# Tuning a minibinder against dihydroorotate dehydrogenase

The target is dihydroorotate dehydrogenase from Eubacteriales, possibly a single domain of it: MGIMIVGGDNIKMINCHLCSKGFCVIKHISGRKNNHKCVDIPQNAELVIVLIDFVNHKLCEHIKKESKKLGIKTIYSKRAWSSIENLLLTI

The starting design is a helical minibinder of 93 residues: MSELREKLLLAFKPKVMKKLHRIMNRFYRLVRRLKSKNQKAYRKQRHYPFRLAIKFVASKSAEEVLKLLKKIKKAIKDLYKFIKKLLEEEKNQ

Computed backbone of the complex, before any changes:
């Protein structure tokens, strides 16, 4: 089950949590650079997680548009694992 | 259920998830050459197996794990049937 993460500089803790549960982080982008038009969502991603505290509005809107176009589910979460886990359980 | 059986089931869950990841990658390889409309249809249909996988990861009792595993096996079979339908539709165009 492939996951893309958008935002954050260091996602080692998030990656460890997902990996320990058998998910695979197939792509991560930090979201600090203004190259949002170059951001490509892997078509084998089952989920995109956007870390809202680490992305600007333009990148958020680009991801929202591209994921809707591709039919890929996206969640918008704070970085804390408890926030990510709670949103995963509501999908 | 014995404490040992529960520990074995909990260790079993990550292995199941790794197998699911491999299966889903194989399905993507079957779908990747289809027209974008059909690829999008596939991605919508795979939401259900993905939701079941999340519930499976979150499950804490052996009974719930086995129940969800049965549902996941059926959902994967249904998704494969859907992929075969998409492949046949493109072959007949």
């Amino acid at each position: 089950m492939g996951i893309m993460i958008v935002g954050g500089d260091n996602i080692k803790m998030i990656n460890c949590h997902l990996c320990s549960k058998g998910f695979c982080v197939i792509k991560h982008i930090s979201g600090r650079k203004n190259n949002h038009k170059c951001v490509d969502i892997p078509q084998n991603a089952e989920l995109v997680i956007v870390l809202i505290d680490f992305v600007n509005h333009k990148l958020c809107e680009h991801i929202k548009k591209e994921s809707k176009k591709l039919g890929i589910k996206t969640i918008y979460s704070k970085r804390a694992w408890s926030s990510i886990e709670n949103l995963l359980l509501t999908i | 259920m014995s404490e040992l059986r529960e520990k074995l089931l909990l260790a079993f869950k990550p292995k199941v998830m790794k197998k699911l990841h491999r299966i889903m990658n194989r399905f993507y390889r079957l779908v990747r050459r289809l027209k974008s409309k059909n690829q999008k249809a596939y991605r919508k249909q795979r939401h259900y197996p993905f939701r079941l996988a999340i519930k499976f990861v979150a499950s804490k009792s052996a009974e719930e794990v086995l129940k969800l595993l049965k549902k996941i096996k059926k959902a994967i079979k249904d998704l494969y049937k859907f992929i075969k339908k998409l492949l046949e539709e493109e072959k007949n165009q």

The site on the target combines a hydrophobic patch (M1, F23, L47, L88, L89, I91) with a rim formed by K21–G22, the Q43–E46 loop and the K68–K73 stretch, where a helix ends in a loop. The binder faces it with helices 1 and 2.

All structures and binding effects here come from a predictive model, not from experiments. Each round makes substitutions in the binder and is compared with the baseline, the best design so far.

## Round 1

What does M17Y do in helix 1?

Predicted affinity falls sharply. The binder's M17 rests against target K21, G22 and F23, but with tyrosine the model finds no reliable placement. A rigid ring may fit poorly where a flexible chain lay.

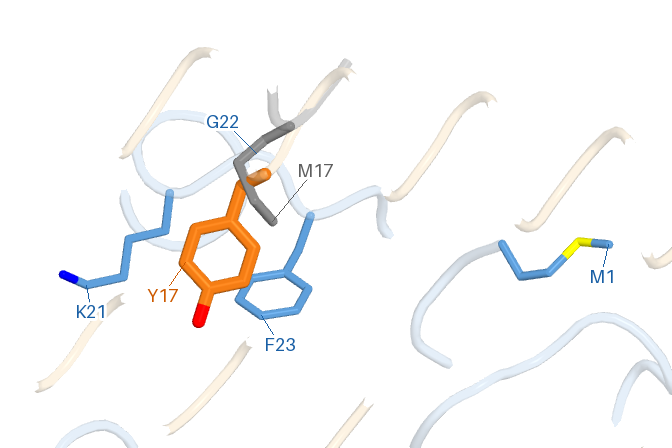
M17Y beside target M1, K21, G22 and F23, with the old side chain gray, the new one orange and target residues blue. Here and below, any dashes link polar atoms that lie close in one sampled model; the text counts only contacts that most of the models share.

## Round 2

How does I54V, in helix 2, fare?

The variant is far less likely to bind, by the model. Binder I54 touches target F23, L88, L89 and I91. Valine is just one carbon smaller, yet no dependable complex emerges, leaving no new contacts to explain the drop.

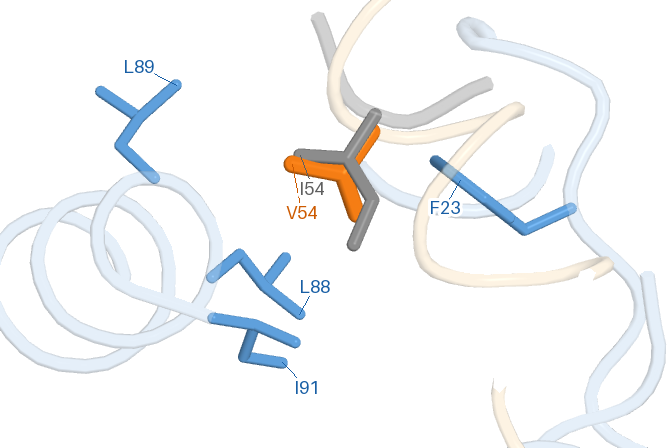
I54V laid onto the baseline pose, near target F23, L88, L89 and I91.

## Round 3

What about I54M?

This substitution is predicted to destabilize the complex. Methionine keeps target F23 and L88 but gives up L89 and I91. Helix 1 gains contacts while helix 2 sheds others, including binder F50 against target F23, so the unbranched chain may seat the binder differently.

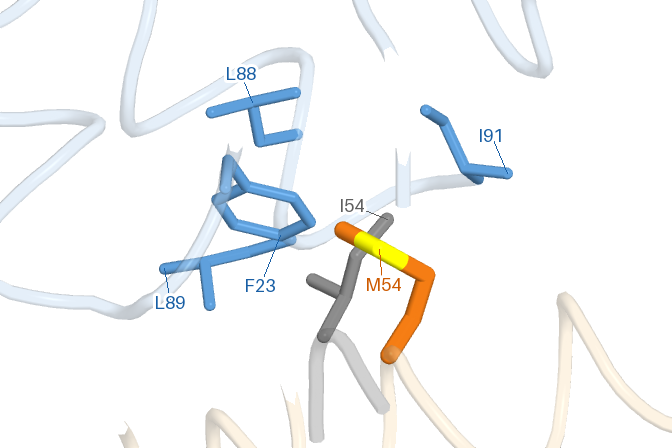
I54M with target F23, L88, L89 and I91.

## Round 4

What follows from R43K+K44A in helix 2?

Predicted affinity falls steeply. Binder R43 hydrogen-bonds to the target's L70 backbone and lies against L70 and I72. Lysine touches target Q43 and L70 but loses the bond and I72. Binder K44 only grazes target G71, and alanine makes no lasting contact. The arginine looks like the greater loss, though the pair cannot establish that.

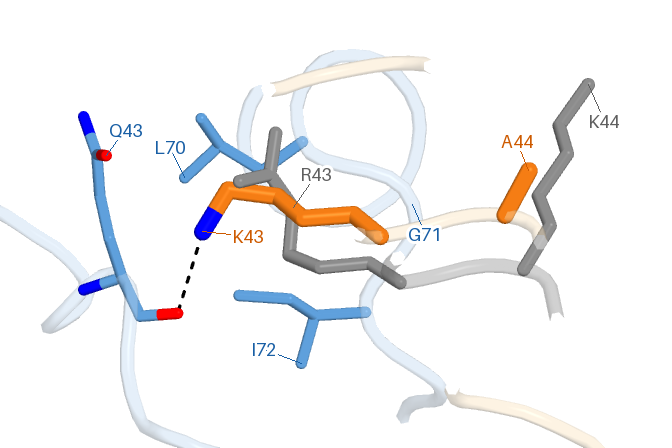
R43K+K44A with target Q43, L70, G71 and I72.

## Round 5

How does helix 1 take M24S+Y28W?

The design becomes far more likely to bind, by the model, and is the new baseline. Binder position 24 trades packing against target M1 for a serine hydrogen bond to E46. Tryptophan meets target Q43 and N44 as tyrosine did, with a broader ring, and binder R46 gains a bond to the target's N44 backbone. Both substitutions plausibly suit this polar loop, and neither can be credited alone.

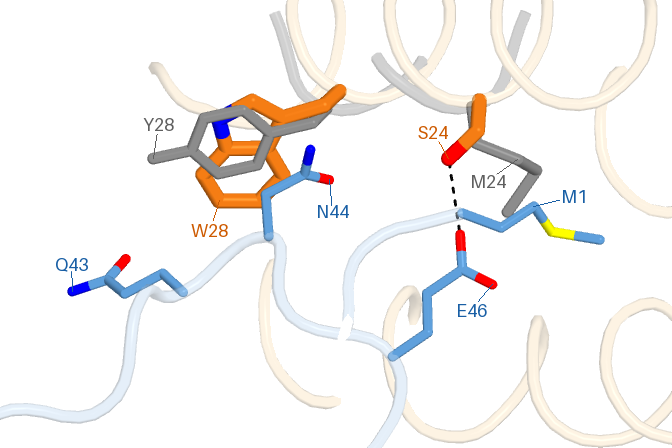
M24S+Y28W with target M1, Q43, N44 and E46.

## Round 6

What is the effect of K40A+V57A in helix 2?

The pair is predicted to destabilize the complex severely. Binder K40 bonds to the target's K69 backbone and lies along K69–G71, all of which alanine abandons. Binder A57 keeps target F23 but loses K21. Binder R43 and R46 also lose backbone bonds, suggesting that the loosening spreads.

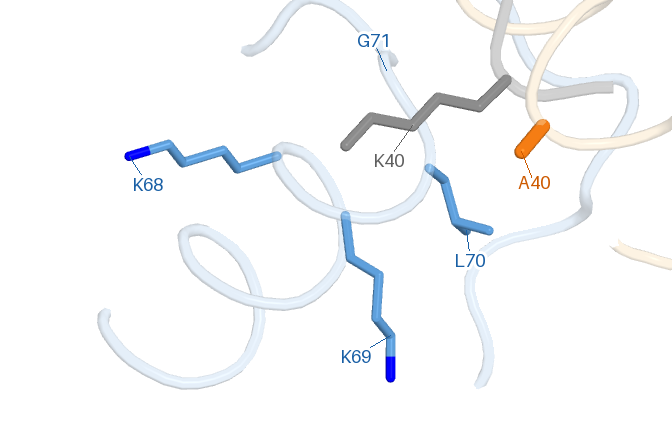
K40A near target K68, K69, L70 and G71.

## Round 7

Does E63S, in helix 3, matter?

Predicted affinity falls a long way, and the binder has no trustworthy placement. Binder E63 makes no lasting target contact, so the interface does not explain this. An effect on the binder's fold is possible.

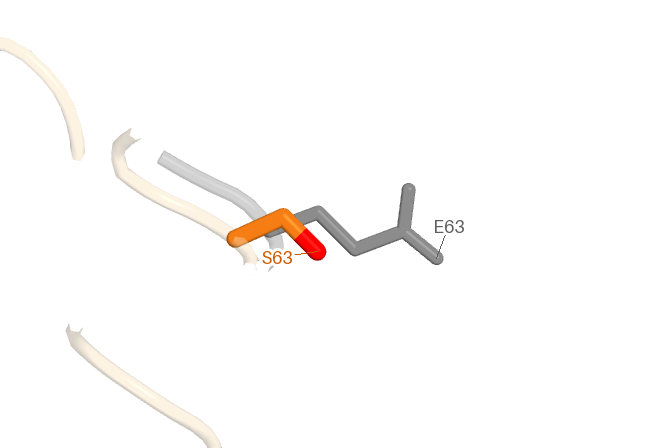
E63S laid onto the baseline pose, with no target residue close enough to draw.

## Round 8

What happens with P14L in helix 1?

Binding becomes much less likely, by the model, which cannot settle on a complex. Binder P14 has no regular target contact, so again contacts give no answer. Proline's constrained backbone may help shape the helix leading to binder M17.

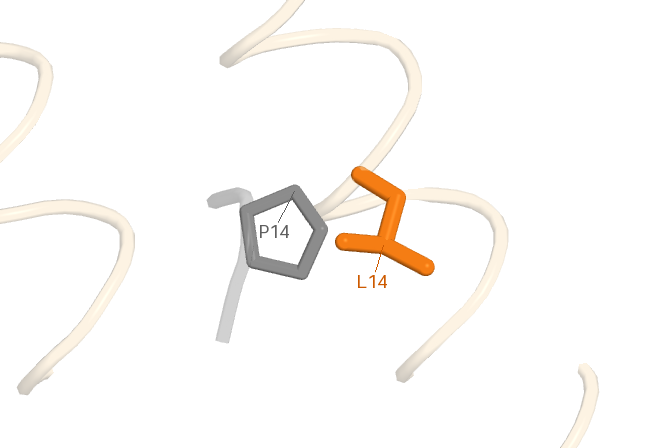
P14L, with no target residue close enough to draw.

## Round 9

How does R43V compare with the baseline?

Its predicted affinity is far lower. Valine touches target G71 but loses L70, including the backbone bond, and I72. Binder K40 also lets go of target K69 and L70, while binder R46 gains a bond to the target's Q43 backbone. Together with the lysine variant, this suggests the site uses arginine's reach and its hydrogen-bonding guanidinium group.

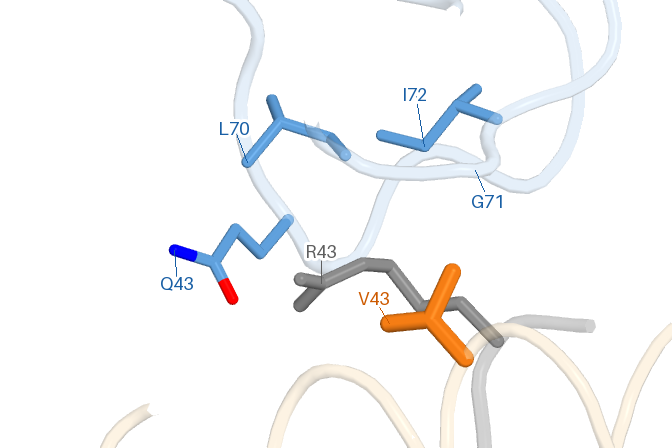
R43V with target Q43, L70, G71 and I72.

## Round 10

What does H21N bring to helix 1?

It is predicted to stabilize the complex, and it joins the baseline. Binder H21 hydrogen-bonds to the target's M1 backbone. Asparagine keeps that bond and also engages the G22 backbone. Its compact amide, both donor and acceptor, seems well placed to bridge them.

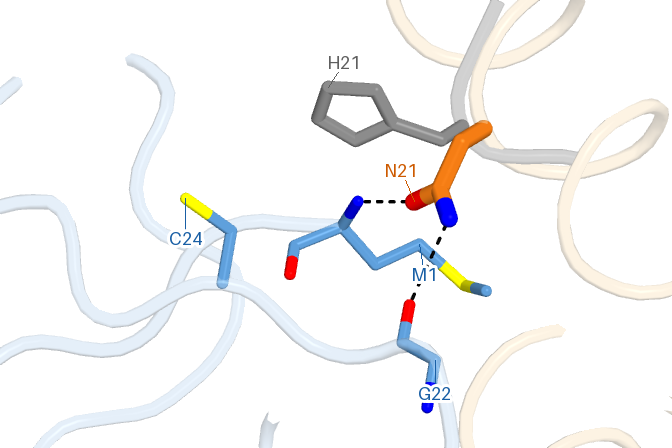
H21N with target M1, G22 and C24.

## Round 11

Where does K40Q+F50R, in helix 2, lead?

Predicted affinity falls heavily, and no credible complex forms. Binder K40 holds target K69–G71, while binder F50 sits among target M1, F23, E46, L47 and I91. Putting a charge in that mostly hydrophobic setting is probably costly, though glutamine may contribute too.

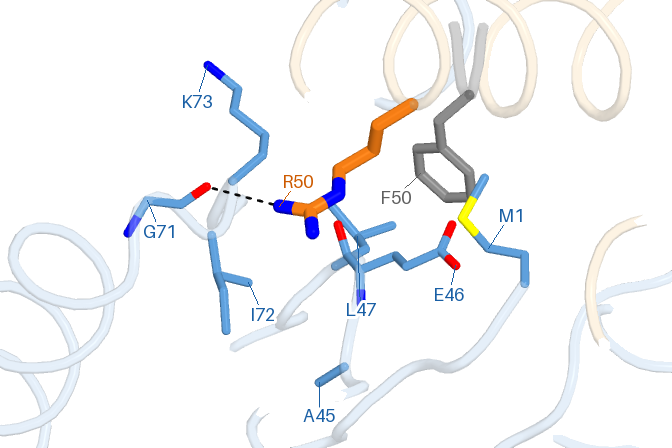
F50R near target M1, E46, L47 and I72.

## Round 12

What comes of R46N+R51I in helix 2?

The variant is much less likely to bind, by the model, and its placement is uncertain. Binder R46 bonds to the target's A45 backbone and lies against acidic E46, while binder R51 bonds to and packs against target I91. Asparagine is short and neutral, and isoleucine has no side-chain donor, so either could be responsible.

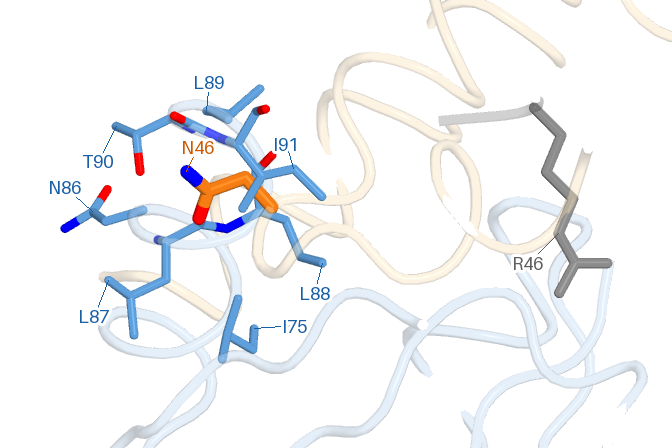
R46N laid onto the baseline pose, with target I75 and N86–I91 drawn.

## Round 13

What does H47Q do in helix 2?

Predicted affinity is about the same, and the baseline stands. Like histidine, glutamine hydrogen-bonds to the target's G71 backbone. The position appears to need a donor of similar reach more than a ring.

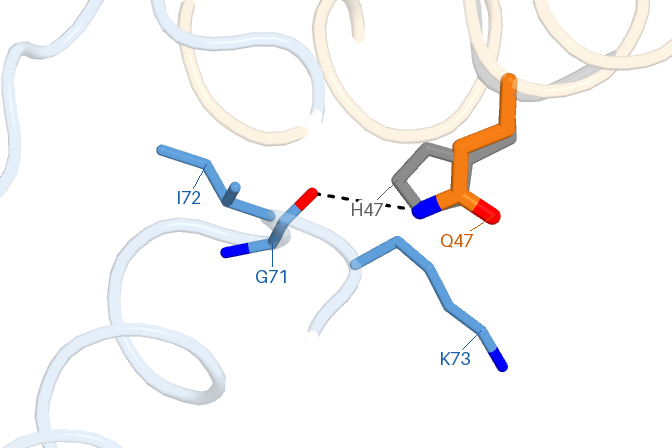
H47Q with target G71, I72 and K73.

## Round 14

How does M17Q+R46H, spanning helices 1 and 2, fare?

It is predicted to destabilize the complex greatly, leaving no reliable binding arrangement. Glutamine brings a polar group to where binder M17 covers target M1, G22 and F23. Histidine lacks arginine's length and dependable charge beside target A45 and E46. Their effects cannot be separated.

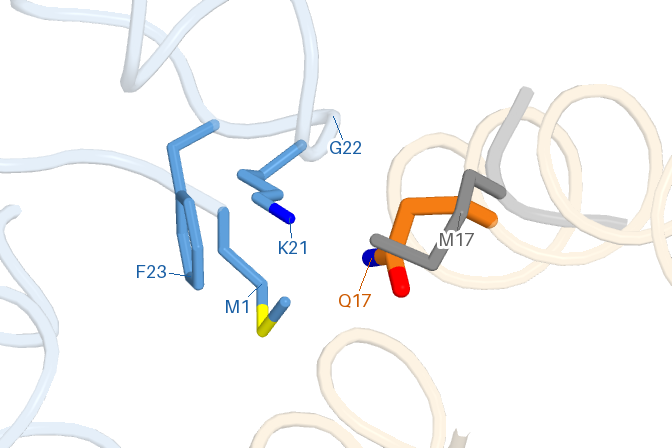
M17Q near target M1, K21, G22 and F23.

## Round 15

What does I54V do on the present baseline?

Predicted affinity barely moves, and isoleucine stays. Valine keeps target F23 and L88 but loses I91, and binder R51 loses its bond to that residue's backbone. The contrast with round 2 suggests that the substitutions since adopted in helix 1 help the interface tolerate a smaller side chain here.

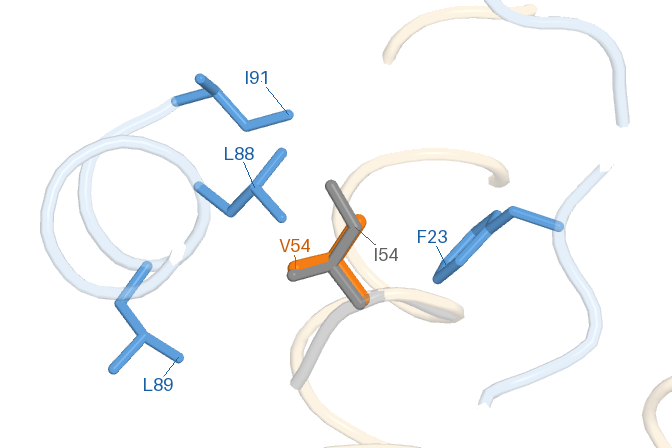
I54V with target F23, L88, L89 and I91.

## Round 16

And L66M, in helix 3?

The design is about as likely to bind as before, by the model, so the baseline is kept. Neither side chain has a lasting target contact, and this hydrophobic exchange presumably disturbs the fold little.

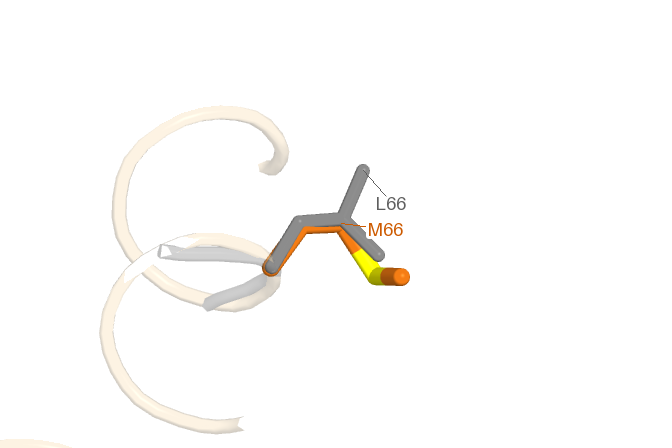
L66M, with no target residue close enough to draw.

## Round 17

What results from M17P+R46M?

Predicted affinity falls drastically, with no dependable placement. Proline may distort helix 1 where it meets target M1, G22 and F23. Methionine at binder position 46 is long, but offers no charge for target E46 and no side-chain donor for the A45 backbone. Either could explain the loss.

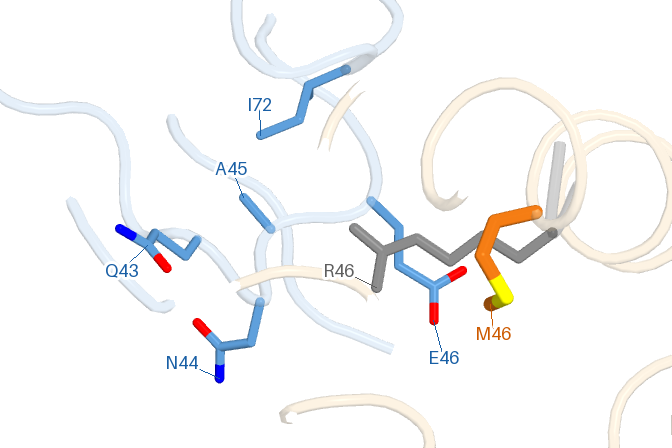
R46M laid onto the baseline pose, near target Q43–E46 and I72.

## Round 18

How about M17L+K40Q?

This pair is predicted to destabilize the complex strongly. Leucine retains target G22 but loses M1 and F23. Glutamine preserves the bond to the target's K69 backbone, yet loses lysine's packing along K69–G71. Binder R51's bond to target I91 also goes, although round 15 tolerated that. The thinner packing at one or both positions is the likelier cause.

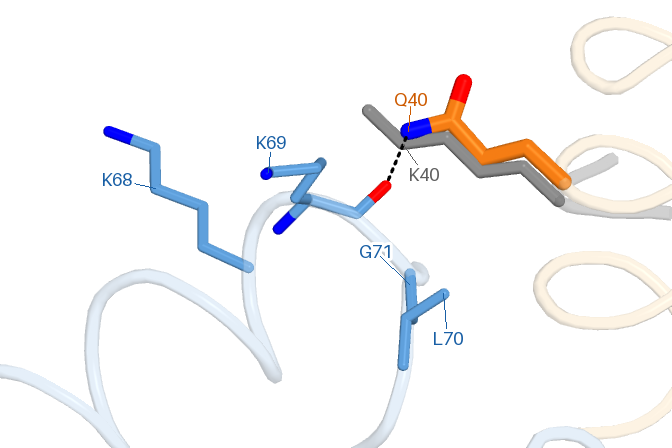
K40Q with target K68, K69, L70 and G71.

## Round 19

What does S24H+F50L do?

The variant is less likely to bind, by the model. Histidine keeps the bond to target E46, packs against it and adds a bond to the target's N44 backbone. Leucine keeps target E46 and I91 but loses M1, F23 and L47, and binder A53 also leaves M1. The lost hydrophobic coverage may outweigh these gains and a few elsewhere, though neither substitution is tested alone.

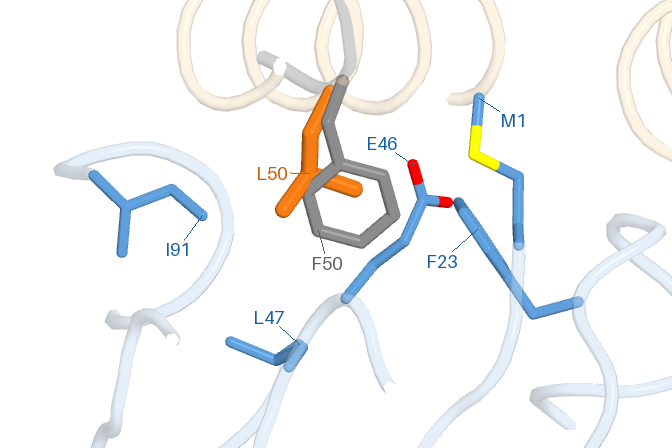
F50L with target M1, F23, E46, L47 and I91.

## What this target wants from a binder

The best design is the round 10 baseline, carrying H21N+M24S+Y28W: MSELREKLLLAFKPKVMKKLNRISNRFWRLVRRLKSKNQKAYRKQRHYPFRLAIKFVASKSAEEVLKLLKKIKKAIKDLYKFIKKLLEEEKNQ

Its predicted affinity is far above that of the start, and its interface is modelled with confidence.

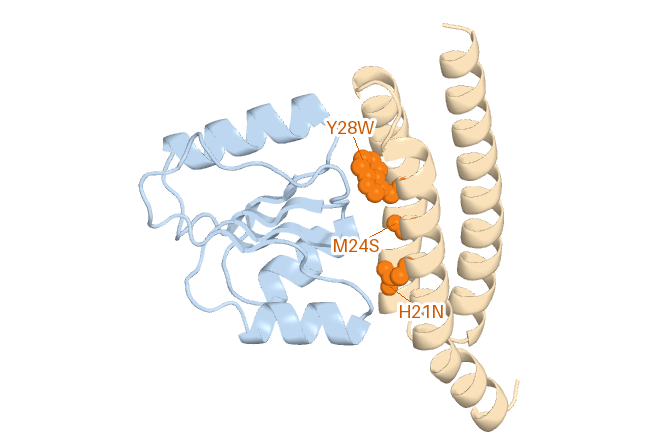
The final complex, with the target pale blue, the binder pale orange and side chains that differ from the start as orange spheres.

The predictions favor a hydrophobic center: binder M17 over target M1, G22 and F23, an aromatic F50 reaching across the patch, and I54 and V57 against target F23. Binder position 54 prefers isoleucine to methionine, and accepts valine only in the later design.

Around that center, they favor hydrogen bonds, mostly to target backbone. Binder N21 bridges target M1 and G22, and binder H47 or Q47 meets target G71. Binder S24 bonds to target E46, with binder W28 against the same loop. Long, basic side chains at binder K40, R43, R46 and R51 reach target K69, L70, A45 and I91, respectively. The evidence for binder positions 24, 28, 40, 46, 50, 51 and 57 comes only from paired substitutions and is less certain.

The predictions argue against tyrosine at binder position 17, against shortening those basic side chains, and against a charged or smaller residue at binder position 50. They also favor leaving binder P14 and E63 alone, even though neither has a steady contact with the target.